The target is a bacterial tetratricopeptide repeat protein.

Target sequence: MLEDSTARQPLSNKEKRDLDVEIGFLEGLTKRDPQYVEALQLLGDNYTKRDRFHDGLTVDEHLSRLLPEDSMVYYNLACSYSLTDRIDESITALIKAVHLGYDDSQWMDTDPDLNNVRTDPRYQRIRRQLEVKFSSH

Starting binder sequence: MSERQRAARAFAAYLASPELTGITPAEREVAAAIIRALRSKELTPEQKHEFVRRLRRLFRTGDLAVLDLLN

Backbone model:
Amino acid sequence: MLEDSTARQPLSNKEKRDLDVEIGFLEGLTKRDPQYVEALQLLGDNYTKRDRFHDGLTVDEHLSRLLPEDSMVYYNLACSYSLTDRIDESITALIKAVHLGYDDSQWMDTDPDLNNVRTDPRYQRIRRQLEVKFSSH
Amino acid sequence: MSERQRAARAFAAYLASPELTGITPAEREVAAAIIRALRSKELTPEQKHEFVRRLRRLFRTGDLAVLDLLN
Repeated sequence: MLEDSTARQPLSNKEKRDLDVEIGFLEGLTKRDPQYVEALQLLGDNYTKRDRFHDGLTVDEHLSRLLPEDSMVYYNLACSYSLTDRIDESITALIKAVHLGYDDSQWMDTDPDLNNVRTDPRYQRIRRQLEVKFSSH
Repeated sequence: MSERQRAARAFAAYLASPELTGITPAEREVAAAIIRALRSKELTPEQKHEFVRRLRRLFRTGDLAVLDLLN
């Protein structure tokens, strides 16, 4: 019960078919316009929902080149590295996200996409740094 | 047929032709409307499913019924 919020939810066959239609549309669109950030963001989200984690990582790496100062892009990149078991890269990307202003520590602690990196001792150091930066607002 | 309807059909045809590059402003406007609908938090799961069914028909057959669901 207490861990349901951190578990990935299974998809029904109907949901899978719908996501595959969306992915096909977004793949066609982003192939023709590879700088279409909003389409790339949705494509990456849909790849992750469909457990296509390596495809999601490719999209997130591309987004990090298009938007190198965007904290959410690096947060999502850290998630994709975590999902593909690339822990060192995930830690590096998460450090950069925090440096660039990512501050949602509550979601960071519960996001199931970070489960693999959350057990690394360096994660606790990042959390401490975030709490120091997260002052009374 | 309206400019939006013409653009939607041209856009569906372009997705079937991977050697083409770029999209027209009217096609980009249709693409943007589709993306807004796909990201909308105002649709129920049933409404989202119906939208996606019509989107598939657009790309498979050129059926324009999906446009009735765009703002």

None of these binders has been made or tested, so every structure and outcome here is a prediction.

## Variant 1: Arg28Ile

Arg28Ile scores far below the starting design, our first reference. In the binder's second helix, Arg28 forms a salt bridge with Asp33 on a target loop. Isoleucine, short and uncharged, only grazes the target's Tyr36. Binder Tyr14 also loses its backbone hydrogen bond to target Arg32, so the charge pair may help position this whole edge of the interface. Arg28 stays.

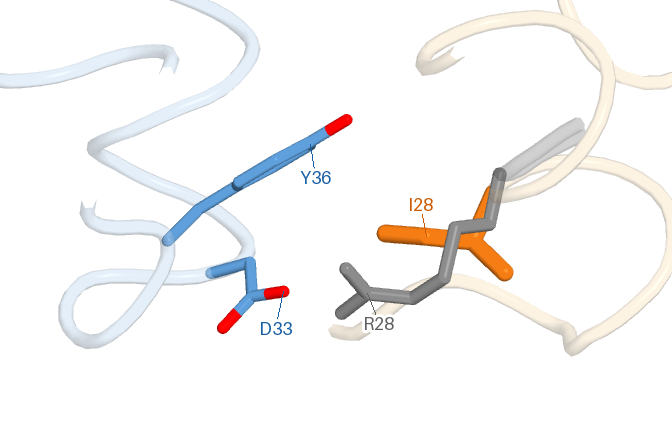
Arg28Ile beside target Asp33 and Tyr36, with the old side chain in gray, the new one in orange and target residues in blue. Dashes in these pictures mark polar contacts in a single prediction; the discussion ignores those that don't recur across predictions.

## Variant 2: Leu55Met

With Leu55Met, the design scores level with the reference. This third-helix leucine only brushes the target's Phe25, while the longer, more flexible methionine settles against the ring. The closer contact brings no predicted benefit, and the edit is dropped.

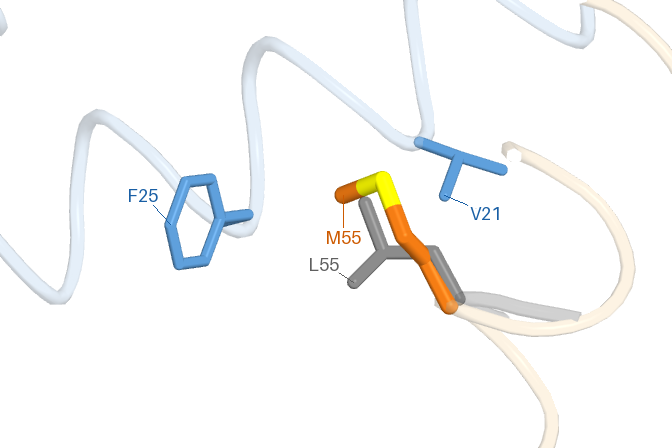
Leu55Met with target Val21 and Phe25.

## Variant 3: Gly22Pro+Phe59Leu

Gly22Pro+Phe59Leu scores above the reference. In the loop after the binder's first helix, Gly22 makes glancing contact with target Arg32, and proline has no lasting contact. In the third helix, Leu59 rests on target Phe25, as the phenylalanine did. Elsewhere, binder Leu20 now meets target Lys31, and binder Ile35 reaches target Leu26.

Proline may stiffen the loop, or the smaller leucine may let the surfaces fit more closely, but neither edit is tested alone. Both carry forward in the new reference.

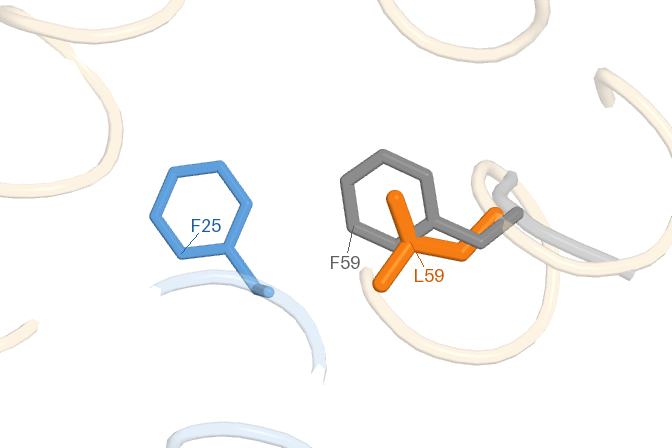
Phe59Leu next to target Phe25.

## Variant 4: Arg39Lys+His49Arg

Arg39Lys+His49Arg scores about the same as the reference. Lysine keeps the positive charge at position 39 in the second helix, along with the salt bridge to target Glu38 and the packing against target Glu38 and Leu42. In the third helix, His49 lies against target Lys14 and Asp18 and hydrogen-bonds to the latter, whereas arginine only skims Asp18. The histidine's contacts seem dispensable, at least in this pairing. Neither edit is kept.

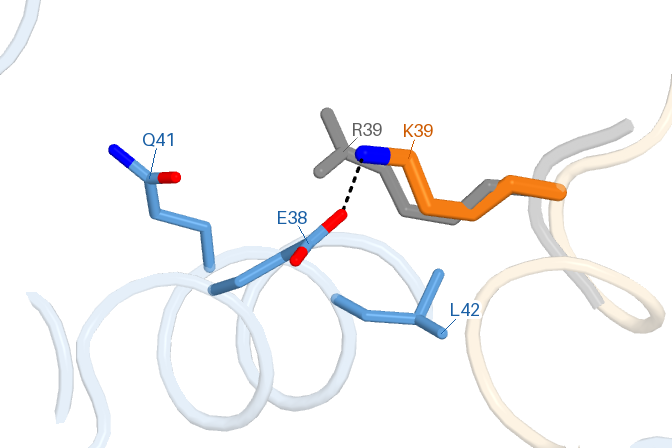
Arg39Lys with target Glu38, Gln41 and Leu42.

## Variant 5: Thr21Tyr+Leu38Tyr

The pair Thr21Tyr+Leu38Tyr lands far below the reference and is discarded. Binder loop position 21 is at the fringe of target Arg32 with either side chain. The larger change is in the second helix, where Leu38 nestles among target Glu22, Phe25 and Leu42. Tyrosine holds on to Glu22 and hydrogen-bonds to it, but leaves the two hydrophobic residues, and nearby binder Ile35 and Arg39 lose some packing. A poor fit for the ring at 38 is the likelier cause, though Thr21Tyr could contribute.

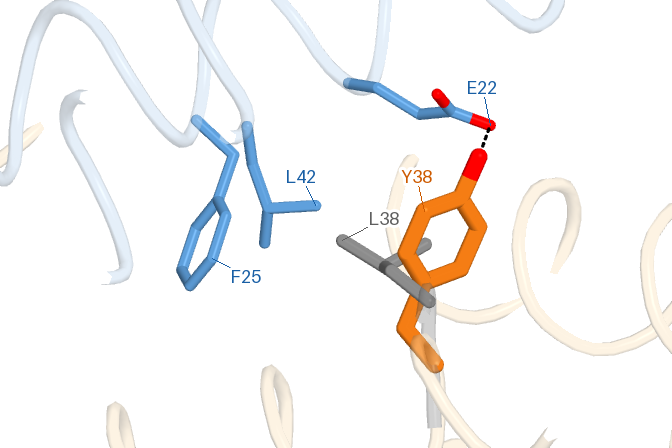
Leu38Tyr among target Glu22, Phe25 and Leu42.

## Variant 6: Thr21Ser+Arg39Ala

Thr21Ser+Arg39Ala scores on a par with the reference, which stays in place. Serine gives up the threonine's faint contact with target Arg32. Alanine removes the salt bridge to target Glu38 and scarcely reaches target Leu42, while binder Ile35 trades target Leu26 for Leu29. A salt bridge can add little when water solvates the separate charges nearly as well, which may be the case at position 39.

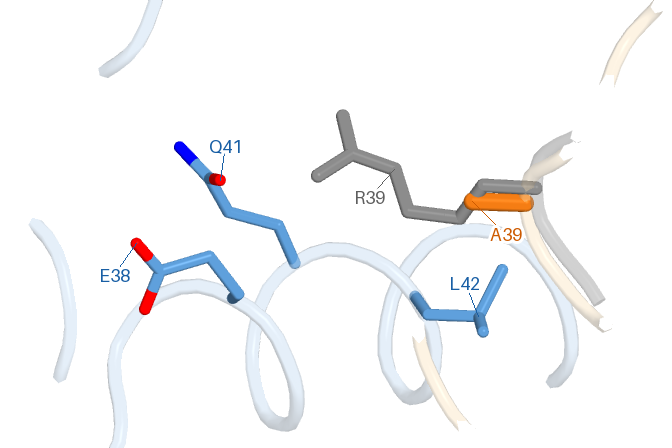
Arg39Ala with target Glu38, Gln41 and Leu42.

## Variant 7: Ile35Tyr

Ile35Tyr scores below the reference. From the middle of the second helix, Ile35 touches target Phe25, Leu26, Tyr36, Glu38 and Ala39. Tyrosine retains Phe25 and Leu26 but extends toward target Glu22 and Leu42, making hydrogen bonds to Glu22 and Asn46.

The binder shifts, and although its loop finds new contacts, the salt bridge from binder Arg28 to target Asp33 breaks. Making room for the ring appears to cost more than the hydrogen bonds return, and isoleucine stays.

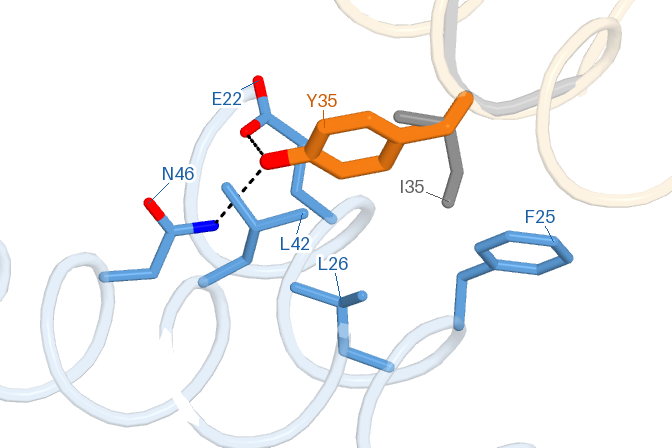
Ile35Tyr with target Glu22, Phe25, Leu26, Leu42 and Asn46, the old binder overlaid on the new pose.

## Variant 8: Lys48Asp

Lys48Asp puts the design far below the reference. Lys48, in the third helix, pairs with target Glu22, while aspartate finds no stable partner. The binder moves: its Gln5 and Ala8 come onto the target, but its Phe11 leaves target Leu29 and its Ile35 leaves target Tyr36. The reversal probably hurts by removing an attraction and placing a negative charge near an acidic surface. Lys48 is retained.

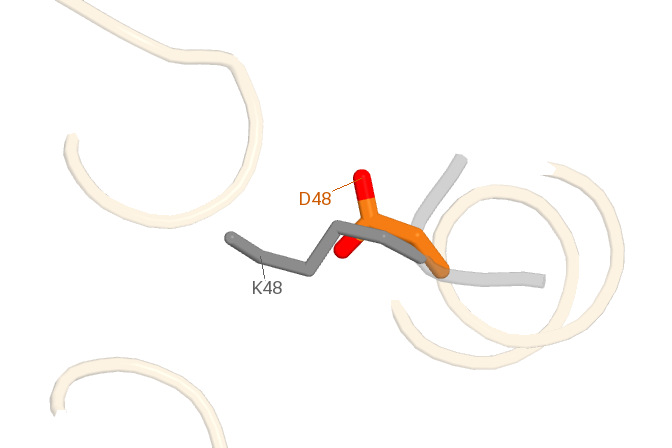
Lys48Asp, with the old binder overlaid on the new pose and no target residue near enough to draw.

## Variant 9: Ala31Tyr+Leu38Tyr

Ala31Tyr+Leu38Tyr scores far below the reference. In the second helix, Ala31 sits against target Leu29, and tyrosine adds contact with target Tyr36. Binder Tyr38 again hydrogen-bonds to target Glu22 and loses Phe25, this time keeping Leu42. Binder Phe11 comes off target Leu29, and binder Ile35 changes partners. Both variants containing Leu38Tyr fare badly, which casts suspicion on that edit without isolating it. The pair is dropped.

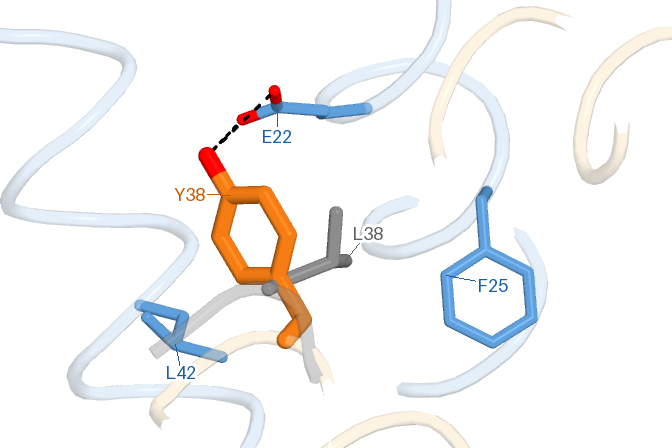
Leu38Tyr with target Glu22, Phe25 and Leu42.

## Variant 10: Pro18Lys+Arg28Asp

Together, Pro18Lys+Arg28Asp score far below the reference and are not kept. Before the edits, Pro18 in the binder's loop lightly touches target Arg32, and Arg28 bridges to target Asp33. The variant cannot be placed on the target reliably, so there are no new contacts to interpret. Repulsion between the two aspartates would fit the result for Arg28Ile, but losing the loop's proline may matter too.

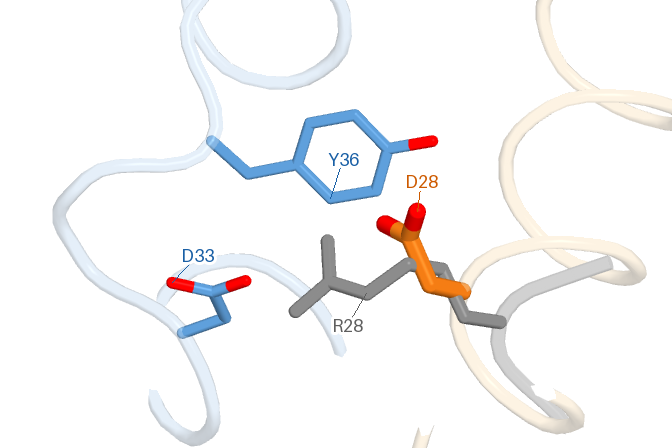
Arg28Asp with target Asp33 and Tyr36.

## Variant 11: Leu15Ile

Leu15Ile scores even with the reference. In the first helix, leucine contacts target Phe25 and Gly28, while isoleucine contacts Gly28 and Leu29. A hydrophobic side chain of the same size seems to serve equally well a little further along the target helix. Leucine remains.

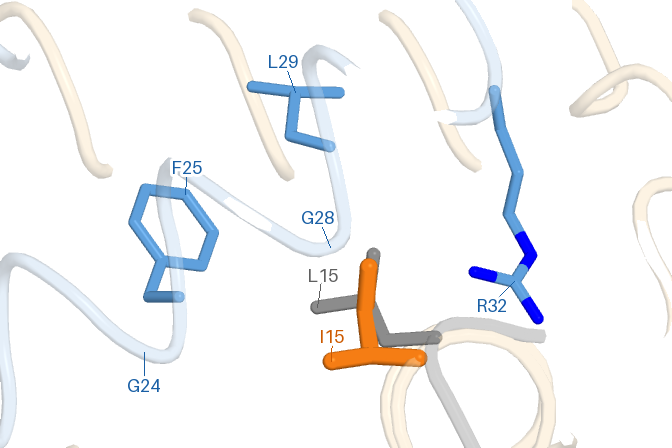
Leu15Ile with target Gly24, Phe25, Gly28, Leu29 and Arg32.

## Variant 12: Glu29Arg+Leu38Ser

Glu29Arg+Leu38Ser comes in below the reference. Position 29 in the binder's second helix has no persistent target contact with either charge. At 38, serine hydrogen-bonds to target Glu22 but gives up leucine's packing against Glu22, Phe25 and Leu42. As with tyrosine, a polar bond seems a poor exchange for hydrophobic contact, although an indirect effect of Glu29Arg cannot be excluded. The reference is unchanged.

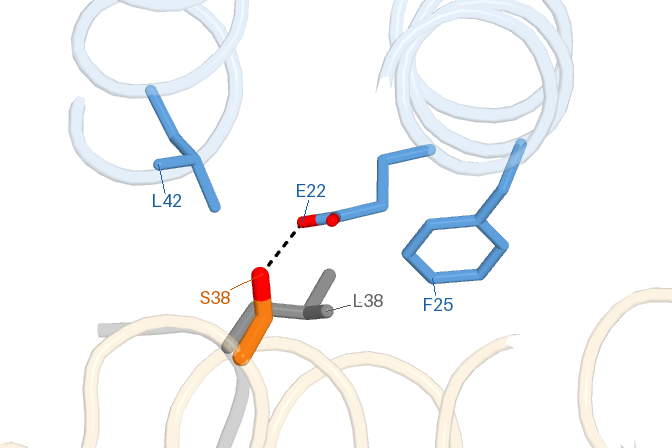
Leu38Ser among target Glu22, Phe25 and Leu42.

## Variant 13: Ile35Thr+Arg39Lys

Ile35Thr+Arg39Lys scores much like the reference and is not adopted. Threonine keeps contact with target Glu38 and Ala39 but loses Phe25, Leu26 and Tyr36, while lysine again preserves the arginine's interactions. The contacts alone do not explain why so much lost packing costs so little. Threonine is compact and branches close to the backbone like isoleucine, so fitting the space may matter more here than filling it.

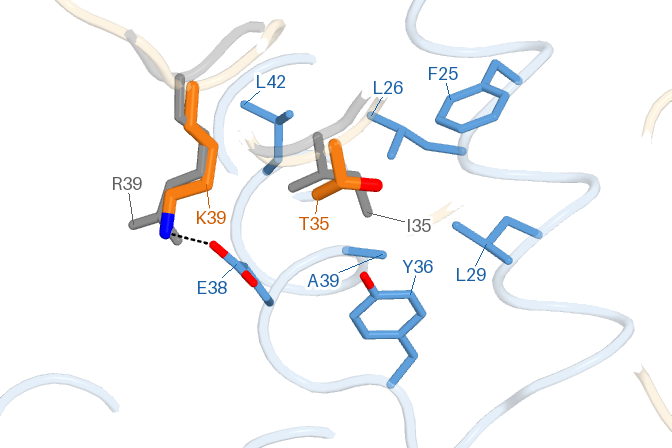
Ile35Thr+Arg39Lys with target Phe25, Leu26, Leu29, Tyr36, Glu38, Ala39 and Leu42.

## Variant 14: Arg39Leu

With Arg39Leu, the design again scores level with the reference. Leucine maintains contact with target Leu42 but cannot form the salt bridge to target Glu38. This single edit supports what the alanine variant suggests: that charge pair adds little to predicted binding. With nothing gained, Arg39 stays.

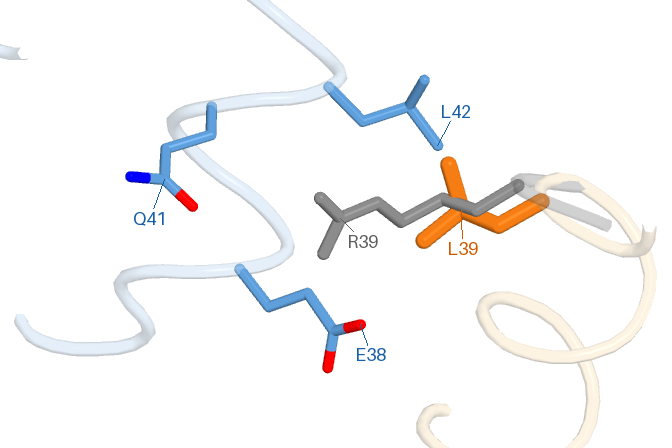
Arg39Leu with target Glu38, Gln41 and Leu42.

## Variant 15: Ala31Leu+Ile35Trp

Ala31Leu+Ile35Trp falls far below the reference. Binder Ala31 and Ile35 lie one helical turn apart, the first against target Leu29 and the second against the patch around target Phe25 and Tyr36. With both enlarged, the prediction gives no dependable arrangement of the complex. Crowding is plausible, given Ile35Tyr, but the effects of the two edits cannot be separated. Both are set aside.

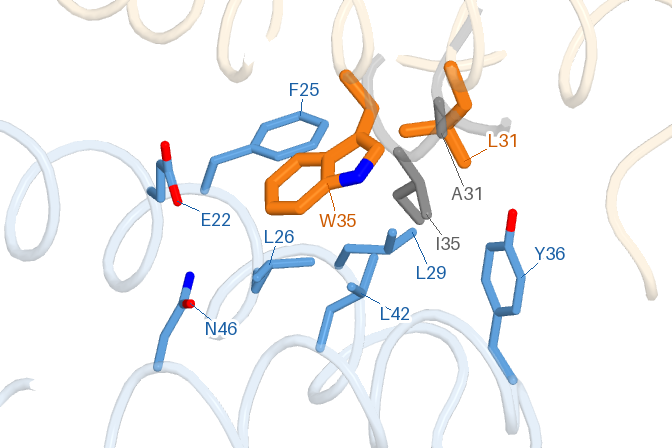
Ala31Leu+Ile35Trp with target residues including Phe25, Leu26, Leu29 and Tyr36.

## Variant 16: Tyr14Arg

Tyr14Arg scores above the reference and takes its place. At this first-helix position, both residues lie against target Arg32 and make a backbone hydrogen bond with it. Elsewhere, binder Leu20 loses its contact with target Lys31. The gain belongs to this one edit, but the contacts do not explain it. One possibility is that extra positive charge suits the acidic residues on the wider target surface.

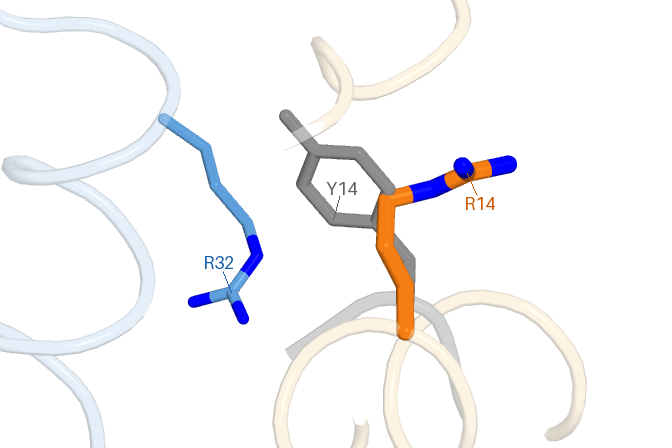
Tyr14Arg beside target Arg32.

## Variant 17: Ser17Asp+Glu19Gln

Ser17Asp+Glu19Gln scores about the same as the new reference. In the binder's loop, Ser17 and Glu19 make backbone hydrogen bonds to target Arg32, and neither replacement holds a steady contact. Binder Arg14 loses its bond too, and its charge sits close to that of Arg32. Binder Thr21 and Pro22 form backbone bonds to Arg32 instead, which may offset the losses. The edits are not carried forward.

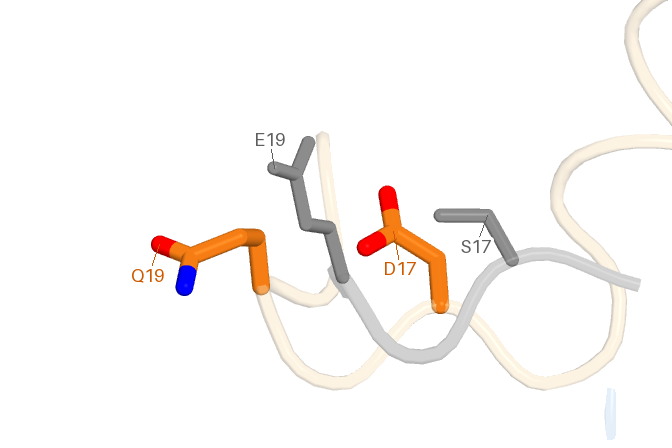
Ser17Asp+Glu19Gln, with no target residue near enough to draw.

## What this target wants

The best design overall is variant 16, which carries Tyr14Arg+Gly22Pro+Phe59Leu. It scores far above the start, and its interface is predicted with confidence.

Final binder sequence: MSERQRAARAFAARLASPELTPITPAEREVAAAIIRALRSKELTPEQKHEFVRRLRRLLRTGDLAVLDLLN

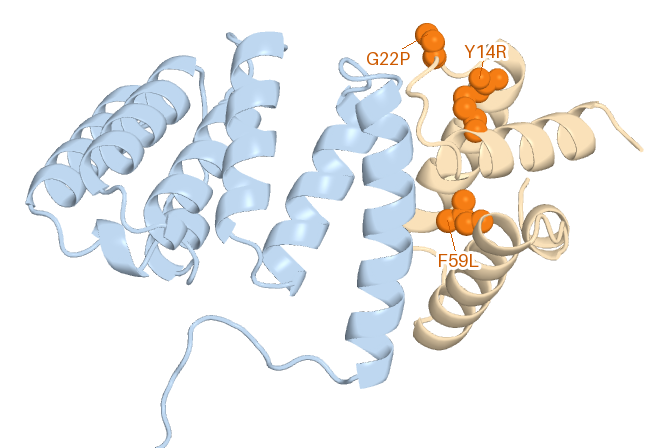
The final complex, with the target in pale blue, the binder in pale orange and side chains that differ from the start as orange spheres.

The predictions favor a hydrophobic center built around the target's Phe25 and Leu29, covered by binder Phe11, Ala31, Ile34, Ile35, Leu38, Leu55 and Leu59. Leucine is the favored choice at 38, since every variant with tyrosine or serine there scores lower, though each includes another edit. Position 35 suits a compact, branched residue such as isoleucine or threonine, and 31 is safest left small.

Around that center, the predictions favor positive charge at binder positions 28 and 48, opposite target Asp33 and Glu22. They also prefer arginine to tyrosine at 14, where the first helix and its loop gather around target Arg32, and they favor binder Pro22 and Leu59 as a pair. There is more freedom at binder position 39, which accepts lysine, alanine or leucine, and at 15 and 55, which tolerate similar hydrophobic residues.

The changes to avoid are removing the charge at 28, reversing it at 28 or 48, and putting aromatic bulk at 31, 35 or 38. A new hydrogen bond to target Glu22 is no reason to disturb that packing: every variant that gains one from position 35 or 38 scores below its reference.